The target was a hemerythrin-like domain-containing protein from Micromonosporaceae.

Target sequence: MAATPQYGVDYLDNIQQLERYAASDTREWRFSSGEEVWRSRLRQSVYALRDAFYAHVATTEGPTGLYRELCEAAPRLERRVGKLRRDSARLASAINLLLIRSEHARPEWVRRWSAELVAEMSRHREMGTELLYQAYVQDLGGET

Starting minibinder sequence: MKKEEIRKLARKFIKLVKEKVDDPEERDDAVKFLENIIDDDDDDDDDDNLMFLVYFFWQVFIDD

A model of the two together, with the target as the first chain:
């Protein structure tokens, strides 16, 4: 049975891990070394997310990547691909800012930024899934 | 309308970052983030970009 194309599964676990840290109650962490442990664990998960997302970007946006192939085969997808590329750049910058600021920023800021980032990356995955659906079910797979 | 208001706010924040953030690396990263907000032409992102700008302003300019 052929695998159904899926978008962004390679960083999905990292999104979910960050979501769990973003949901934790910062009041439980701020009276002890628990805040330092929480911050260290959260930052470790954000580094892993960045690395996974950069690998995803290379796979999709690279010179032999998915988006180049899709746009050559179906030029009408260029608008959707362009949105995904700009969205990837926006999300990468939001990840990088989180890494820089999370070392010293108040835990509540770190939680709020992380929660917003998780929501946006989940939406990005939905946009990418829709691109694949348009490309493989409706546009490229329907020639016969 | 909403997108252009977000872009105007991000441009104002770029000016403030250049005035108030002394560390060049932090300054450049913050400007790059704000430029990516300005370059985003997807209206579906508007509410989330506004929230990013609120949290950005909170952290950079208000957080004591």

All structures and changes in binding described here were predicted by computation, and none was observed in an experiment.

The first variant carried V60Q in helix 3 of the binder, and its predicted effect was neutral. Valine had only grazed target R101, whereas glutamine formed a hydrogen bond to it. The binder also shifted: its F33 and F52 gained packing on target R90, while its F33 left target W113 and its N36 left target A89. These gains and losses may have offset each other. The starting design remained the template, the best design so far and the basis for the next variant.

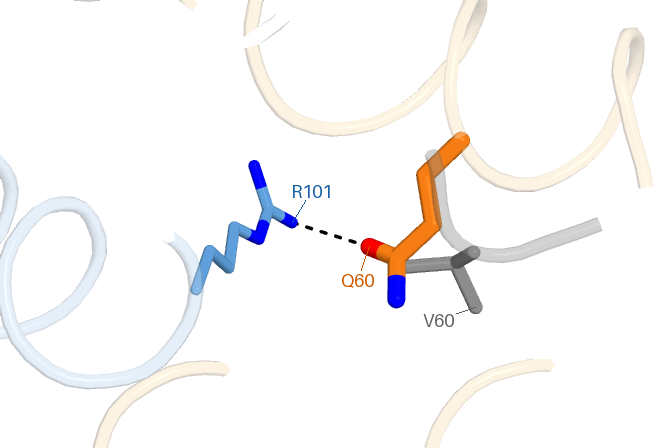
V60Q beside target R101, with the old side chain in gray, the new one in orange and the target in blue. In every panel, a dashed line is a polar contact in that particular model; the text follows the consensus of the predictions, so the two can differ.

Q59R, one position earlier, had a negative predicted effect. Glutamine had hydrogen-bonded to target R101 and rested against both R101 and W109. With arginine, the binder could not be placed reliably on the target, plausibly because a hydrogen-bond partner of R101 had become a repelling positive charge.

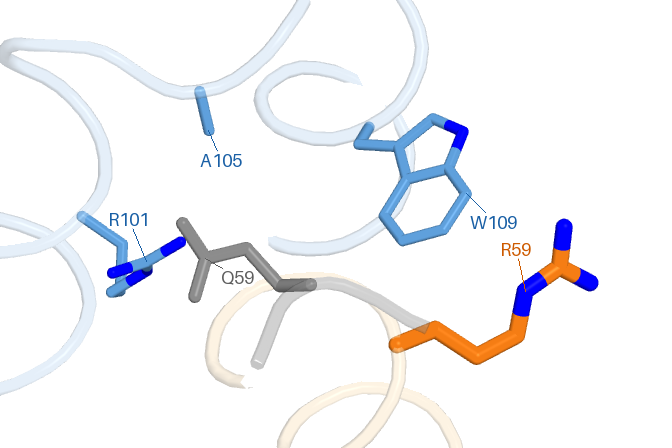
Q59R with target R101, A105 and W109.

For E26Q, in helix 2, the predicted effect was negative. Glutamate had made only marginal contact with target I100 and R101, yet the variant had no dependable binding position. Glutamine is similar in size but uncharged, so a longer-range attraction to R101 may have been lost.

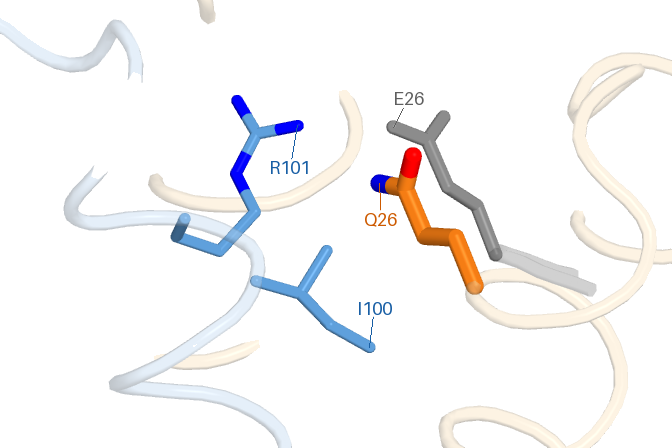
E26Q near target I100 and R101.

The replacement D40P, in the loop after helix 2, gave a negative predicted effect. Aspartate had lain against target R90 and formed a salt bridge with it, despite the like charge of target D87 nearby. The arrangement of the variant complex was uncertain. Proline cannot form that bridge and also restricts the backbone, and either could have contributed.

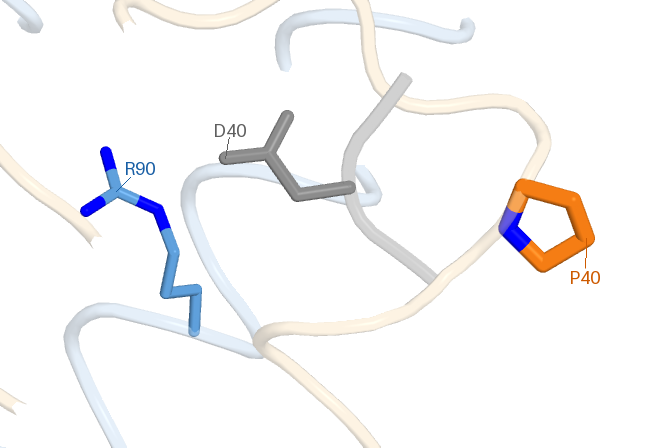
D40P overlaid on the template's pose, with target R90.

W58R, in helix 3, was predicted to have a negative effect. Tryptophan had covered target E108, W109 and R112, and no clear binding mode emerged with arginine. Although arginine could in principle pair with E108, repulsion from target R112 may have counted for more.

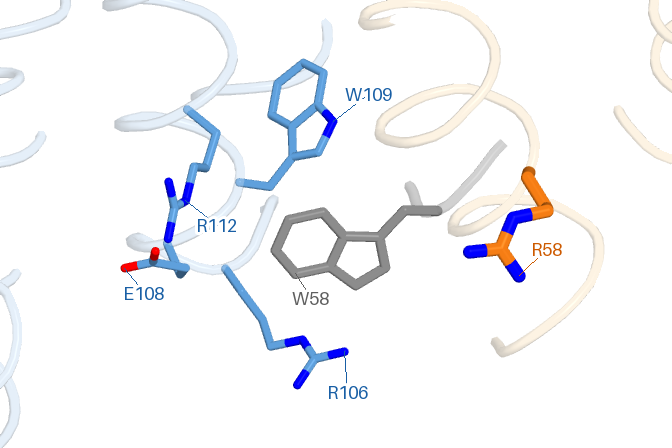
W58R overlaid on the template's pose, with target R106, E108, W109 and R112.

The predicted effect of Y55Q was probably negative. In the template, this helix 3 tyrosine lay against target R112 and W113 and had a backbone hydrogen bond with target W109. The variant could not be positioned with confidence, perhaps because glutamine lacks a broad ring to set against the flat arginine and tryptophan groups.

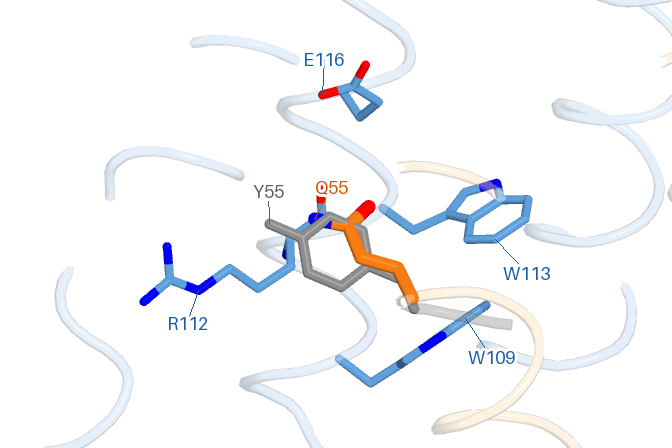
Y55Q overlaid on the template's pose, with target W109, R112, W113 and E116.

E26M produced a negative predicted effect. Methionine offered a hydrophobic side chain where glutamate had skimmed target I100 and R101, but no reliable complex resulted. A polar and a nonpolar uncharged residue had now both fared worse here, which suggested that the charge was what mattered.

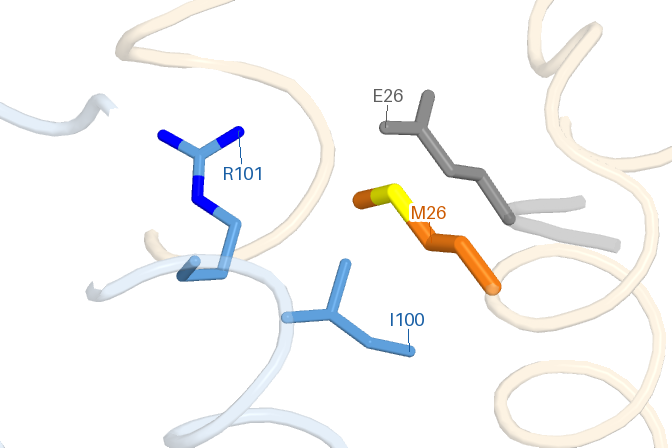
E26M near target I100 and R101.

With W58Q, the predicted effect was negligible, and the template was retained. The ring's packing on target E108, W109 and R112 gave way to a hydrogen bond from glutamine to R112. A large aromatic residue thus appeared dispensable here, and the earlier result with arginine more likely reflected its charge than the loss of the ring.

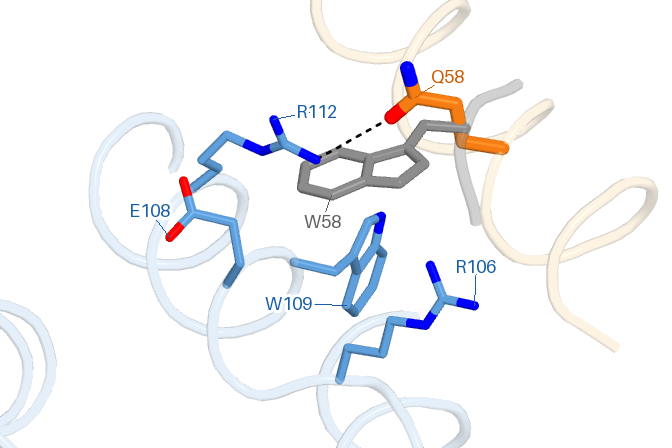
W58Q with target R106, E108, W109 and R112.

Y55K had a negative predicted effect. It removed the ring that had rested on target R112 and W113 and put a positive charge near R112, and the binder's placement became uncertain. Together with Y55Q, this suggested that flexible polar side chains substituted poorly for aromatic packing at this position.

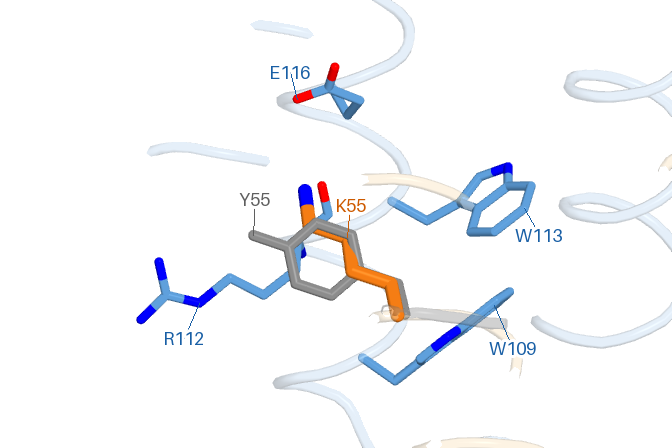
Y55K overlaid on the template's pose, with target W109, R112, W113 and E116.

In helix 2, F33Q was negative in its predicted effect. Phenylalanine had sat on a largely nonpolar patch formed by target S93, A94, L97 and W113. No trustworthy pose was obtained with glutamine, whose amide would presumably cover this patch less well and be costly to remove from water.

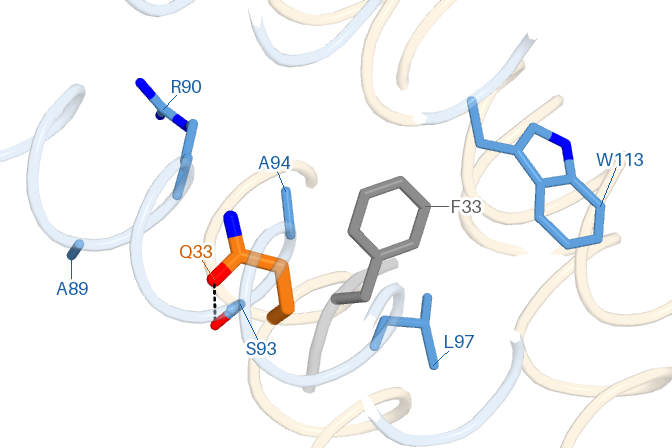
F33Q with target A89, R90, S93, A94, L97 and W113.

Q59E had a large positive predicted effect, and this variant became the template. The hydrogen bond to target R101 was exchanged for a salt bridge, while packing on target R101 and W109 persisted and extended to A105. Binder M51 and Y55 also gained contact with target E116. Glutamate has nearly the shape of glutamine, so charge complementarity was the likely cause, consistent with the opposite result for arginine.

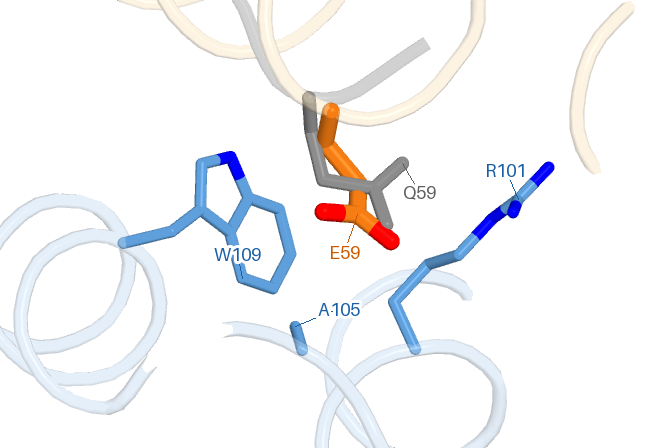
Q59E with target R101, A105 and W109.

On the new template, F52W in helix 3 gave a negative predicted effect. Tryptophan kept the phenylalanine's contacts with target A94, W113, E116 and E120, reached L117 and hydrogen-bonded to E120. Elsewhere, binder N36 lost its packing on target A89, binder I37 left target R90, and binder D40 moved away from the like charge of target D87. The bulkier ring may have pushed helix 2 off the target enough to outweigh the local gains.

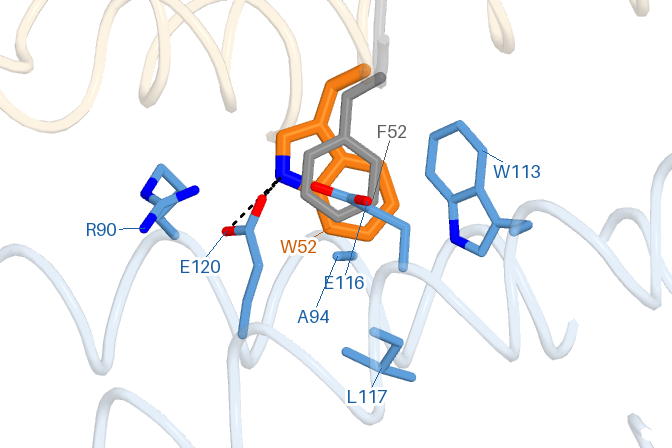
F52W with target R90, A94, W113, E116, L117 and E120.

For N49P, the predicted effect was strongly negative. Asparagine, early in helix 3, had hydrogen-bonded to target R90, and the variant had no well-defined binding position. Proline removed that side-chain amide and, lacking a backbone NH, may also have distorted the helix.

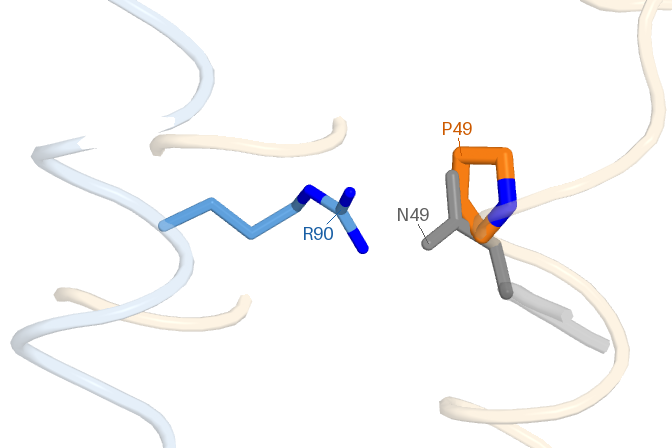
N49P beside target R90.

D64S, at the binder's C-terminus, had a large positive predicted effect and was carried forward with Q59E in the template. Aspartate had made no lasting contact with the target, and serine only brushed target R101. The packing of binder M51 and Y55 on target E116 disappeared. These contacts did not explain the improvement.

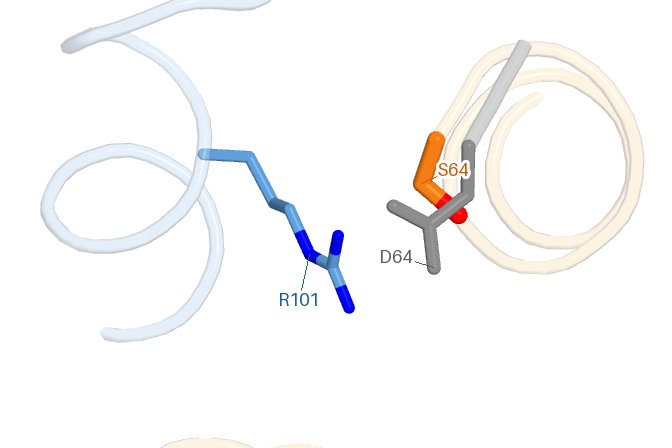
D64S near target R101.

The predicted effect of V60I was strongly negative. Isoleucine pressed against target R101, which valine had scarcely reached, and no other contact changed. The added bulk may have hindered R101 in its pairing with binder E59, although the contacts themselves showed no such loss.

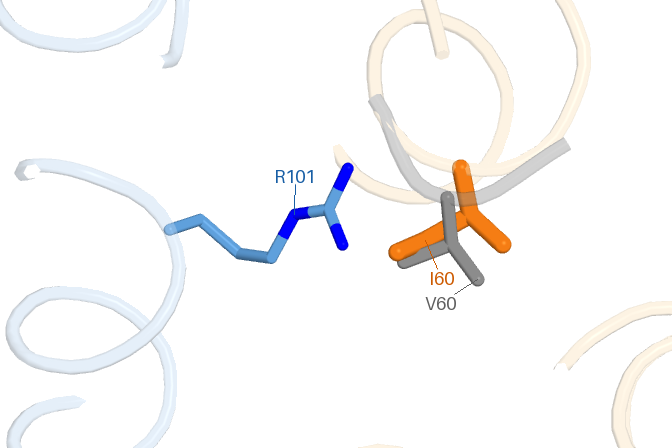
V60I beside target R101.

E59D produced a large negative predicted effect. Aspartate retained the salt bridge to target R101 and the packing on R101 and W109, but no longer reached target A105. Binder D45 also moved away from the like charge of target E120. Since the charge at position 59 was unchanged, the extra methylene of glutamate probably allowed a closer fit and better bridge geometry.

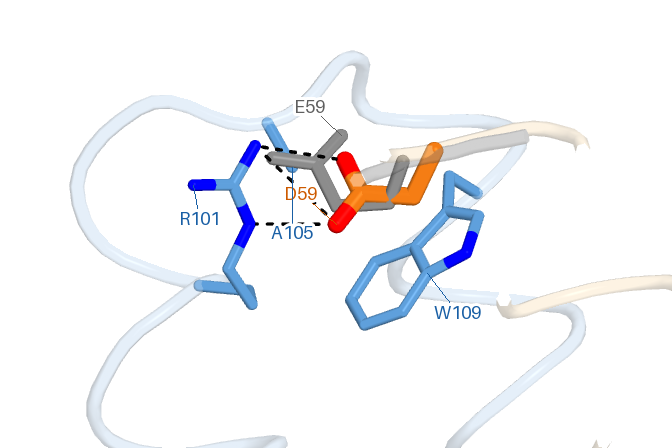
E59D with target R101, A105 and W109.

D29A, in helix 2, was predicted to have a strongly negative effect. Aspartate had leaned on target I100, whereas alanine contacted target L97. Binder E26 gained packing on target R101, binder D42 gained a salt bridge to target K83, and binder D45 left the vicinity of target E120. However, binder D40 and D45 both lost their salt bridges to target R90, so the cost may have arisen partly far from the replacement.

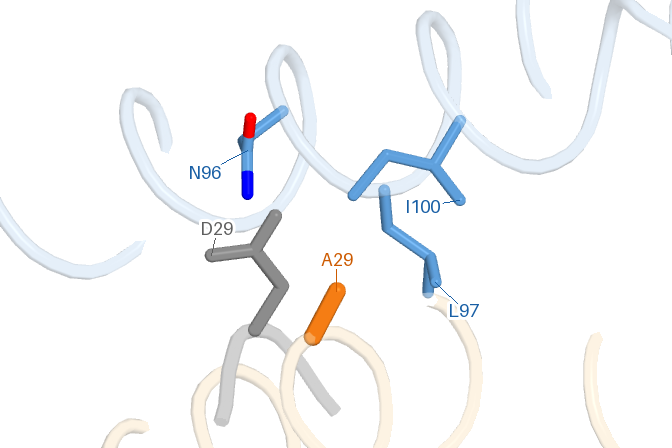
D29A with target N96, L97 and I100.

N49P, made this time on the template containing S64, again had a large negative predicted effect. The side chain that had hydrogen-bonded to target R90 was gone, and the binder could not be reliably placed. The improvement at the C-terminus evidently did not make proline tolerable in this part of helix 3.

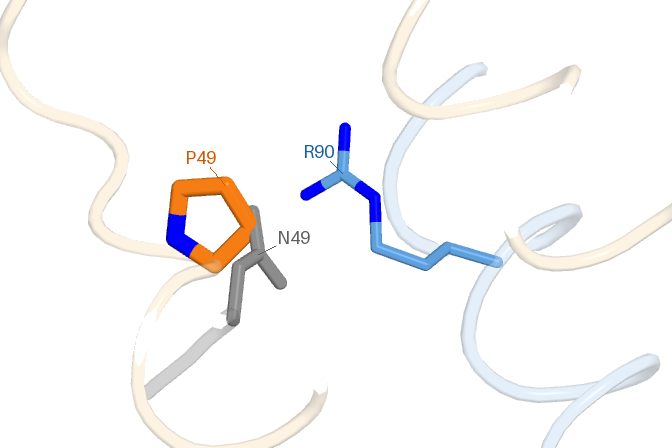
N49P in the S64-containing design, beside target R90.

The best design overall combined Q59E and D64S. Its predicted binding was far better than that of the starting design, and its interface was modelled with confidence.

Final sequence: MKKEEIRKLARKFIKLVKEKVDDPEERDDAVKFLENIIDDDDDDDDDDNLMFLVYFFWEVFIDS

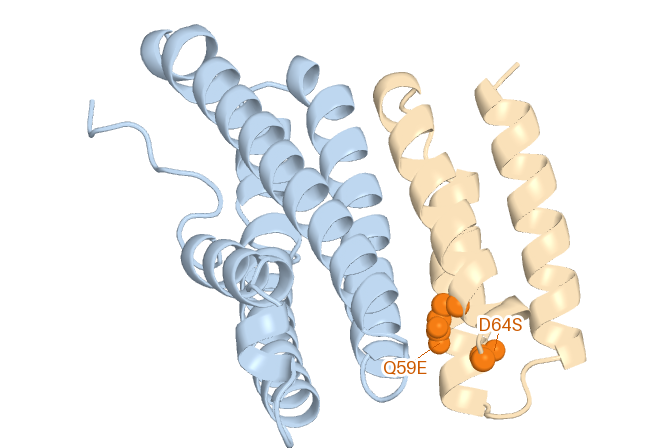
The final complex, with the target in pale blue, the binder in pale orange and the side chains changed by Q59E and D64S as orange spheres.

Overall, the predictions favored a binder with an aromatic center flanked by acidic and polar groups facing the target's arginines. Binder F33, F52, Y55 and F56 covered the surface around target A94, L97 and W113. Phenylalanine was preferred to glutamine at position 33 and to tryptophan at 52, and tyrosine to lysine and probably glutamine at 55. On one side, binder D40, D45 and N49 engaged target R90. On the other, position 59 called for glutamate, with both the charge to pair with target R101 and the length to reach target A105. The predictions also favored keeping binder E26 and D29 near target I100 and placing serine at 64, while glutamine was tolerated at 58 and 60. They disfavored positive charges at 55, 58 and 59, proline at 40 and 49, and isoleucine at 60.